# Recognition of a strand and its neighbouring loop in PorC

A phenylalanine sits in a loop of the pyruvate synthase subunit PorC from Moorella, flanked along the chain by acidic residues and arginines. Together with a nearby strand and helix, it offers a binder both nonpolar surface and charge.

Target sequence: MIEIRFHGRYGQPVAAIAGKLAQAALAAGKYVQVFENFGAYRPGAAMHAVVRIDDEFIRERSANATQPDVAVVLDNSVAAVVDVTKGLKKGGTIIAAASPDDLGIKADDFKFIPIAAGGDKLEALLAALEELWK

Starting sequence of the 67-residue minibinder: GSGYKENRIILFLPNKDVKKIPDLSENLDPDIDFEEDELGLIIYFDSFEQFDEFDEKYKEYLPKEFQ

Structure prediction before any mutation:
Amino acid sequence: MIEIRFHGRYGQPVAAIAGKLAQAALAAGKYVQVFENFGAYRPGAAMHAVVRIDDEFIRERSANATQPDVAVVLDNSVAAVVDVTKGLKKGGTIIAAASPDDLGIKADDFKFIPIAAGGDKLEALLAALEELWK
Amino acid sequence: GSGYKENRIILFLPNKDVKKIPDLSENLDPDIDFEEDELGLIIYFDSFEQFDEFDEKYKEYLPKEFQ
């Protein structure tokens, strides 16, 4: 099972981007589970969405204690208010349009891929994520 | 849905499993939203309880690892 967590803010297309990845995984014949955590329902509040992908049916029920393989930072400012590495597996991957130093995060145990996730960069993000299940 | 629901679980079920379960979309609880797609069935659960009920009902059609 591969678990990907998308970090952004309420009012950004966090869930829509997670859904696009889920559709790509479904097209590849995978089982997919998506869930969204909205936290506080106010404009600009931090939120995340989780996508789980496997070759077998997914029975994982943990919504609050995620252990992702990949953390995707869709809005760099979120790293100042939430720990985007929380529960990230050792040797896991951080994808962001900024360096760990610019995000203010300790990334010693993680791989880092500098991909912007907005606008015309979305296709590159999805393509990089799709390589995880090939 | 109301603003007090913090999580929504979305299951993407590929056609290979949809075809194993006769009348799946017709037998879903009326409160469960779904979308039919060319590649499979997308099922929207409002709670892990709904997901668990679905899994228990259809687990024999869906391969699973030991717990």
């Amino acid at each position: 099972m591969i678990e990907i967590r998308f970090h952004g803010r309420y009012g950004q297309p966090v869930a829509a981007i997670a859904g696009k990845l889920a559709q790509a995984a479904l097209a590849a014949g995978k089982y997919v589970q998506v869930f969204e955590n909205f936290g506080a329902y106010r404009p600009g509040a931090a939120m995340h969405a989780v996508v789980r992908i496997d070759d077998e049916f997914i029975r994982e029920r943990s919504a609050n204690a995620t252990q992702p393989d990949v953390a995707v930072v869709l809005d760099n400012s979120v790293a100042a208010v939430v720990d985007v590495t929380k529960g990230l597996k050792k040797g896991g991957t951080i994808i962001a349009a900024a360096s760990p130093d610019d995000l203010g995060i300790k990334a010693d145990d993680f791989k880092f891929i500098p991909i912007a996730a907005g606008g015309d960069k979305l296709e590159a993000l999805l393509a990089a994520l799709e390589e995880l299940w090939k | 849905g109301s603003g007090y629901k913090e999580n929504r679980i979305i299951l993407f079920l590929p056609n290979k499993d949809v075809k194993k379960i006769p009348d799946l979309s017709e037998n879903l609880d009326p409160d469960i939203d779904f979308e039919e797609d060319e590649l499979g069935l997308i099922i929207y659960f409002d709670s892990f309880e709904q997901f668990d009920e679905f899994d228990e009902k259809y687990k024999e059609y869906l391969p699973k690892e030991f717990q």

All structures and outcomes in this ranked series are computed, and none has been confirmed by experiment. Each mutant is made from the current lead, the best design so far, and compared with it.

## Binder loops and the second helix

The first mutant changes binder glutamate 6 to arginine, in a loop, and phenylalanine 48 to valine, in the second helix. One would expect it to bind about as tightly as the starting design. Neither design can be placed reliably on PorC, so there are no contacts from which to judge the reversed charge or the smaller side chain. The start remains the lead.

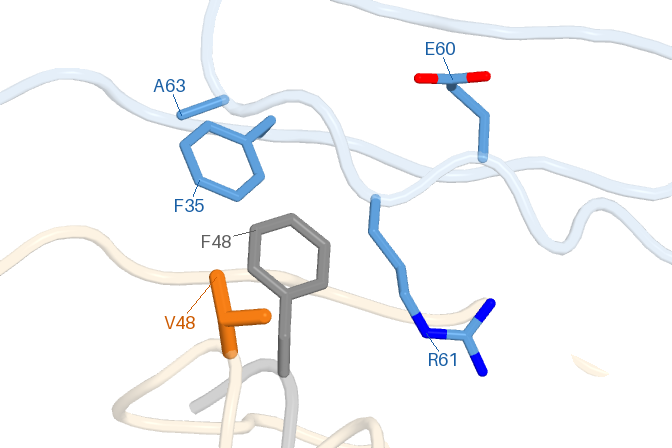
Phenylalanine 48 to valine near target Phe35, Glu60, Arg61 and Ala63, with the old side chain gray, the new one orange and target residues blue. Each close-up shows one of several predicted models, with close polar atoms joined by dashes; the text follows the consensus of the predictions, so the two can differ.

Changing loop lysine 5 to arginine and helical aspartate 52 to glutamate leaves the binder's predicted hold looser. Both replacements conserve charge, and with the binding geometry still uncertain, the loss is unexplained. Neither is kept.

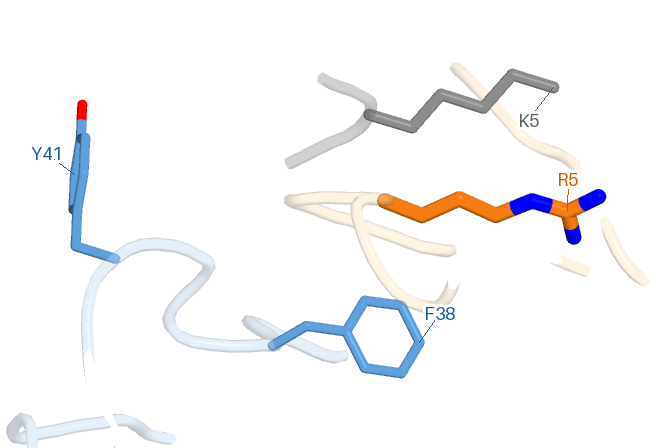
Lysine 5 to arginine, with target Phe38 and Tyr41.

For proline 63 to valine, in the binder's terminal loop, the prediction is much the same binding. Removing proline generally frees the backbone, but no dependable arrangement on the target emerges, and proline stays.

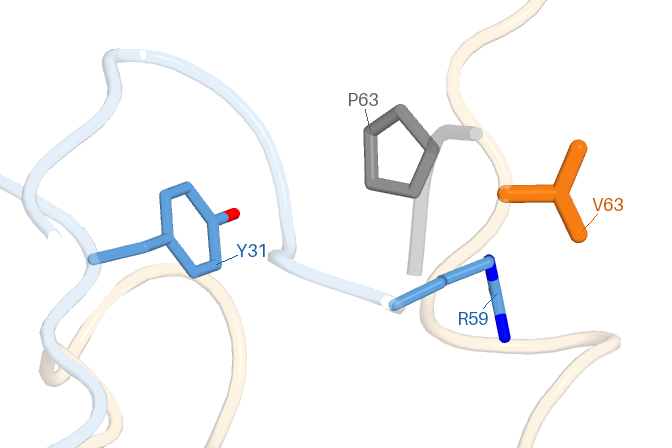
Proline 63 to valine, with target Tyr31 and Arg59.

With leucine 39 to aspartate, in another binder loop, computed binding improves. The binder now takes a defined position, with Asp39 against Leu26 and Ala27 of the target helix. These nonpolar contacts do not explain a preference for a carboxylate; perhaps aspartate better suits the loop's shape or exposure to water. This mutant becomes the current lead.

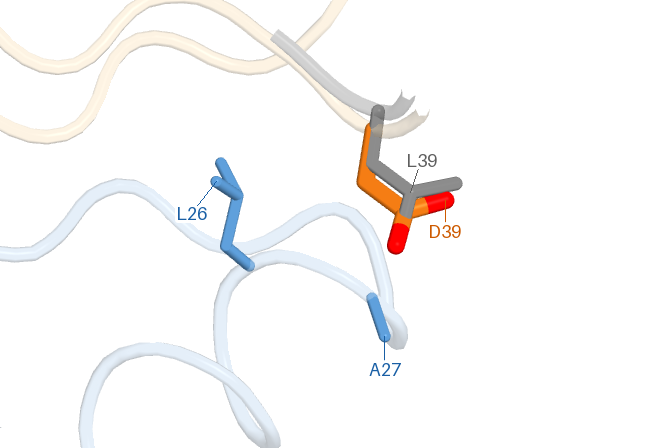
Leucine 39 to aspartate, with target Leu26 and Ala27.

## The target strand and its flanks

A mutant changing leucine 13 to valine, in the binder's first strand, and lysine 16 to isoleucine, in its first helix, would be expected to bind far more weakly. In the lead, Leu13 lies against target Tyr31 and the loop phenylalanine, Phe57, while Lys16 also rests on Tyr31. The mutant has no reliable placement and is dropped. Shorter, branched side chains may fit these rings poorly, though neither replacement can be blamed separately.

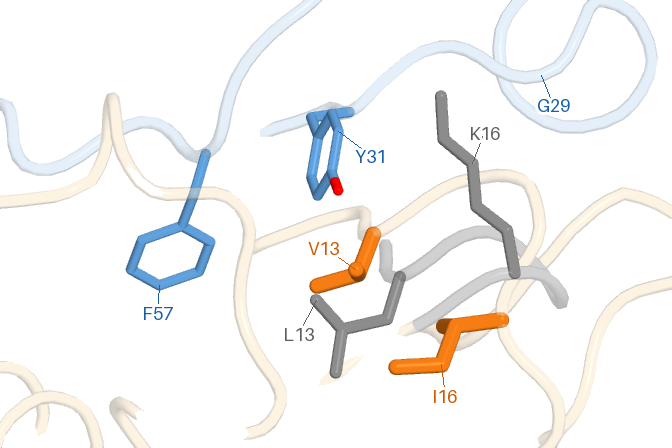
Leucine 13 to valine and lysine 16 to isoleucine, laid onto the earlier pose, with target Gly29, Tyr31 and Phe57.

Changing phenylalanine 12 to leucine in the same binder strand leaves the modelled hold about as it was. Leucine loses contact with target Val34 but still meets Ala22, Leu26 and Val32, and the backbone hydrogen bond to Val32 survives. A smaller hydrophobic residue apparently covers enough of this patch. The lead retains Phe12.

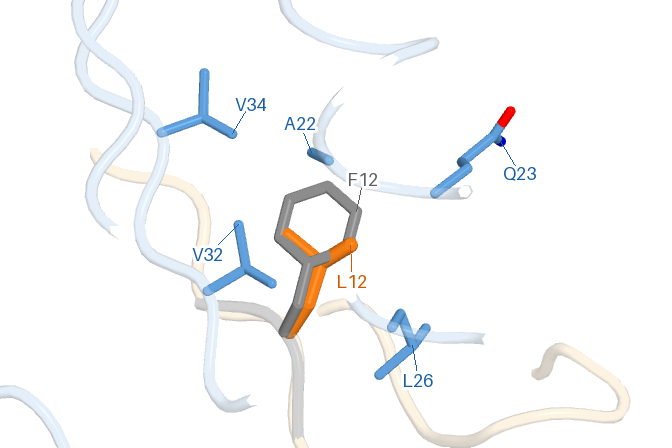
Phenylalanine 12 to leucine, with target Ala22, Gln23, Leu26, Val32 and Val34.

## Around the aromatic residues and arginines

For aspartate 55 to glutamate, in the binder's second helix, the forecast is weaker binding. Aspartate lies against target Arg59 and forms salt bridges with it and Arg61. Glutamate keeps the Arg59 bridge and reaches Phe57, but gives up Arg61. Elsewhere, binder Pro63 gains target Phe57 and binder Pro14 leaves target Lys30. In this setting, the longer side chain may shift the fit unfavourably. Aspartate stays.

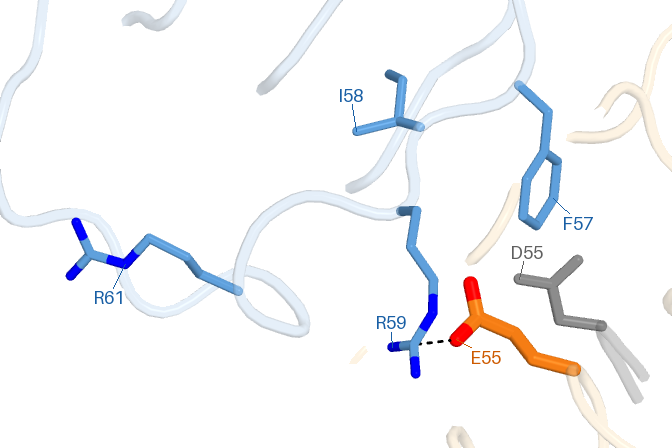
Aspartate 55 to glutamate, with target Phe57, Ile58, Arg59 and Arg61.

On changing binder lysine 16 to glutamate, predicted binding deteriorates. The lead's lysine rests on target Tyr31, whereas the mutant cannot be positioned with confidence and is set aside. Lysine's long, flexible chain and positive charge plausibly suit an aromatic neighbour better than a carboxylate does.

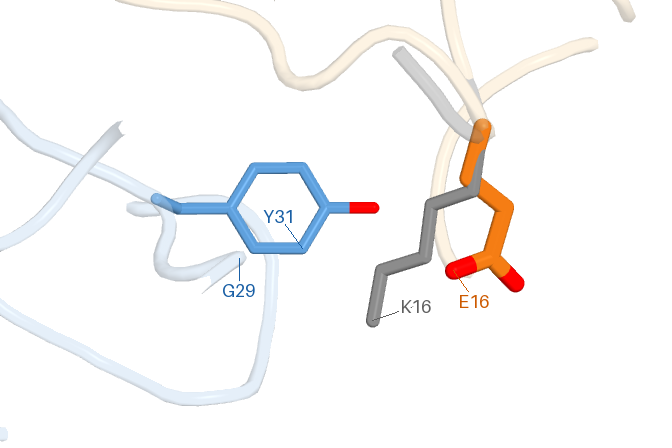
Lysine 16 to glutamate, with target Gly29 and Tyr31.

The next mutant changes phenylalanine 51 to glutamate in the second helix and phenylalanine 66 to asparagine in the terminal loop, and one would expect it to bind more tightly. Binder Phe51 lies against target Phe57 and Arg61. Glu51 leaves Phe57 but adds a salt bridge to Arg61 and a hydrogen bond to Gln33. Binder Asn66 grazes target Glu56, where Phe66 has no consistent partner. Binder Pro63 also gains target Tyr31, while binder Ile9 loses target Phe35.

The new polar bonds offer a likely explanation, although the effects of the replacements are not separated. Both enter the current lead.

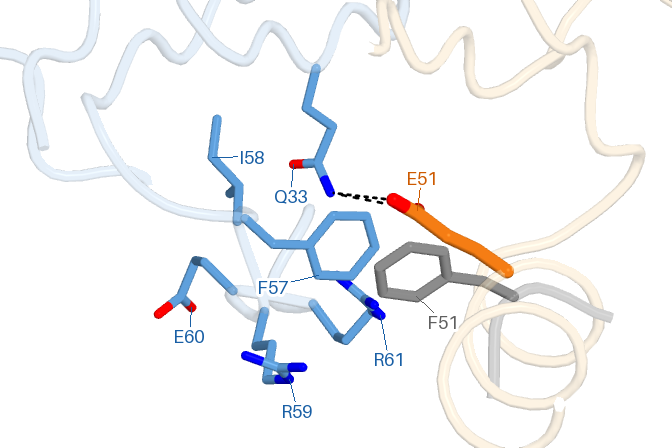
Phenylalanine 51 to glutamate, with target residues including Gln33, Phe57 and Arg61.

Changing isoleucine 42 to threonine in the binder's third strand and leucine 62 to tryptophan in its terminal loop leaves the predicted hold far looser. In the lead, Ile42 only brushes target Gln23 and Leu26, and Leu62 sits against target Phe57. The mutant loses its defined position and is discarded. Threonine might weaken the binder's own packing, or tryptophan might crowd Phe57.

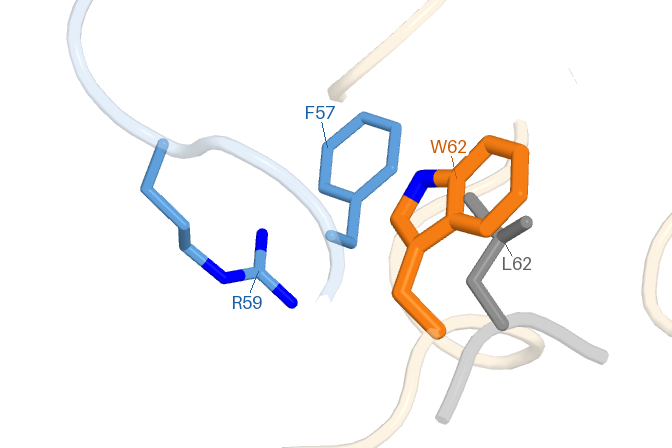
Leucine 62 to tryptophan, with target Phe57 and Arg59.

For binder leucine 13 to glutamate, the computed verdict is far worse binding. No trustworthy complex replaces the one in which leucine touches target Tyr31 and Phe57. This single replacement shows that the position matters, probably because a charge is costly to bury against those rings. Leu13 is retained.

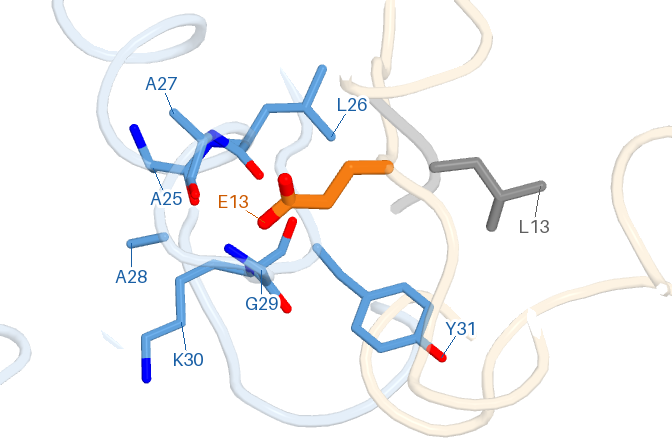
Leucine 13 to glutamate, laid onto the earlier pose, with target Ala25 through Tyr31.

A mutant changing aspartate 17 to tryptophan, in the first helix, and isoleucine 42 to asparagine would be expected to bind much more weakly. The lead's Asp17 touches and hydrogen-bonds to target Tyr31, but the mutant's contacts cannot be assigned, and it is not kept. A polar residue at binder position 42 again accompanies a large loss. That suggests a structural role for isoleucine, although the bulky tryptophan could be responsible in either mutant.

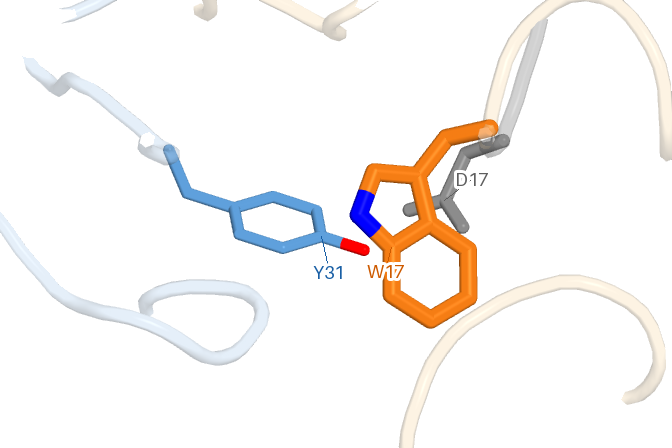
Aspartate 17 to tryptophan, laid onto the earlier pose, with target Tyr31.

Changing loop arginine 8 to histidine and aspartate 55 to leucine leaves the binder's modelled grip much looser. Position 8 keeps its glancing contact with target Val34, Phe35 and Glu36. Leu55 still touches target Phe57 but cannot form aspartate's salt bridges to Arg59 and Arg61. Binder Leu13, Pro14 and Glu51 also lose their respective contacts with target Tyr31, Lys30 and Gln33. The missing charge seems the likelier cause, though it is not tested alone. The lead stands.

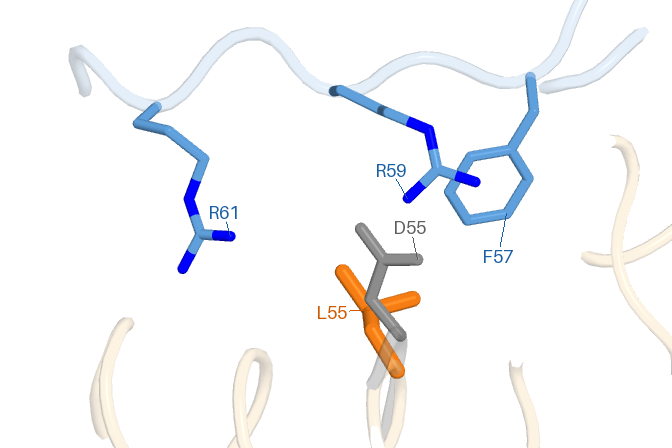
Aspartate 55 to leucine, with target Phe57, Arg59 and Arg61.

With binder aspartate 52 to glutamate on its own, predicted binding is essentially unchanged. A salt bridge to target Arg61 dwindles to a light touch, perhaps cheaply because the lead's Glu51 and Asp55 also engage that arginine. Asp52 stays.

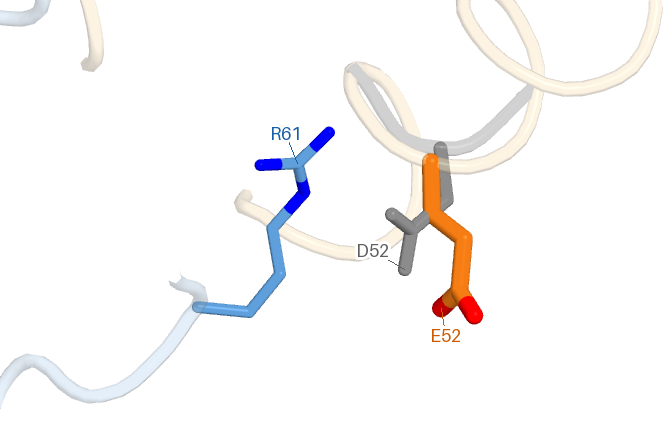
Aspartate 52 to glutamate, with target Arg61.

One would expect the mutant changing binder aspartate 17 to valine to bind more tightly. Valine gives up the hydrogen bond to target Tyr31 but stays against that residue, and binder Lys16 gains a hydrogen bond to the backbone of target Asp55. A small nonpolar group may cover the tyrosine without the cost of stripping water from a carboxylate. Val17 joins the current lead.

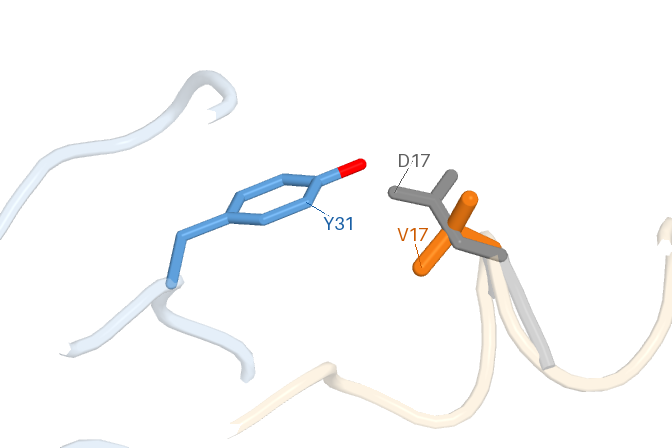
Aspartate 17 to valine, with target Tyr31.

## The rim and the arginine loop

Changing lysine 64 to glutamate in the binder's terminal loop leaves the computed hold about the same. A positive charge near target Arg59 gives way to a salt bridge with it, so the contacts alone would suggest a gain. Water and loop mobility may blunt the attraction. The replacement is not carried forward.

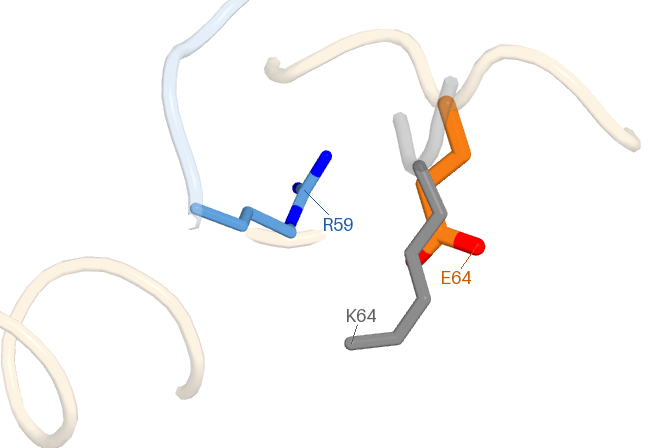
Lysine 64 to glutamate, with target Arg59.

For binder lysine 5 to glutamine together with aspartate 55 to glutamate, the prediction is better binding. Position 5 trades a faint contact with target Tyr41 for faint contacts with Asn37 and Phe38. Glu55 preserves the contact with target Phe57 and the salt bridges to Arg59 and Arg61, and adds packing against Arg59.

Alone in an earlier lead, the same glutamate loses Arg61 and ranks worse. The difference could come from Gln5 or from intervening replacements such as nearby Glu51. Both new residues pass into the current lead.

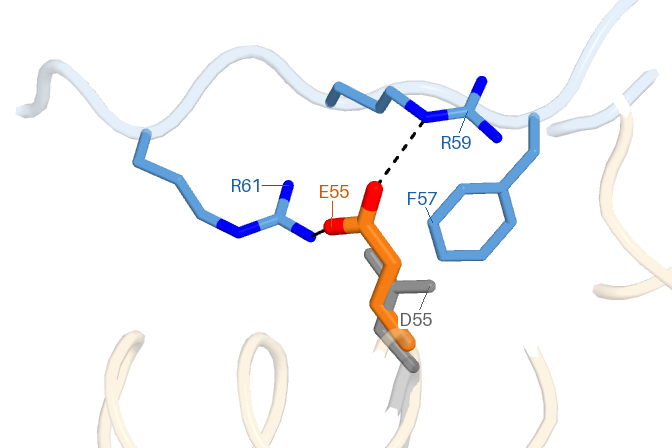
Aspartate 55 to glutamate, with target Phe57, Arg59 and Arg61.

With binder glutamate 6 to glutamine, modelled binding remains much as before. Glutamate has no lasting target partner, and glutamine merely skims Phe38, while binder Phe12 gains contact with target Gln23. This loop position appears peripheral, and Glu6 stays.

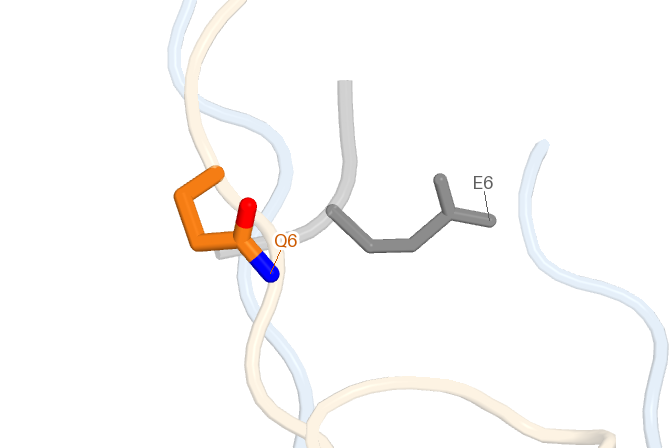
Glutamate 6 to glutamine, with the old binder laid onto the new pose and no target residue close enough to draw.

## The assembled interface

The best design overall carries Gln5, Val17, Asp39, Glu51, Glu55 and Asn66. It ranks far above the start, and its interface is predicted with confidence.

Final sequence: GSGYQENRIILFLPNKVVKKIPDLSENLDPDIDFEEDEDGLIIYFDSFEQEDEFEEKYKEYLPKENQ

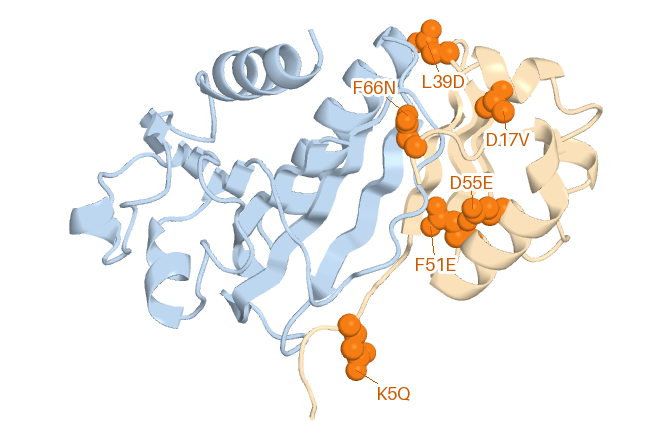
The whole final complex, with the target pale blue, the binder pale orange and side chains that differ from the start as orange spheres.

The predictions favor a binder strand whose backbone pairs, through Ile10 and Phe12, with target Val34 and Val32. Binder position 12 accepts phenylalanine or leucine, while position 13 does best with leucine against target Tyr31 and Phe57. Around Tyr31, the preferred binder residues are lysine at 16 and a compact nonpolar valine at 17. Beside the target helix, aspartate outranks leucine at binder position 39.

Opposite target Arg59 and Arg61, the predictions favor an acidic helix face, with carboxylates at binder positions 51 and 55. The better length at 55 appears to depend on the surrounding sequence, either acid serves at 52, and a further salt bridge from 64 brings no evident gain. They argue against glutamate at binder positions 13 and 16. On the less certain evidence of paired replacements, they also discourage a polar residue at 42, tryptophan at 17 or 62, and loss of the negative charge at 55.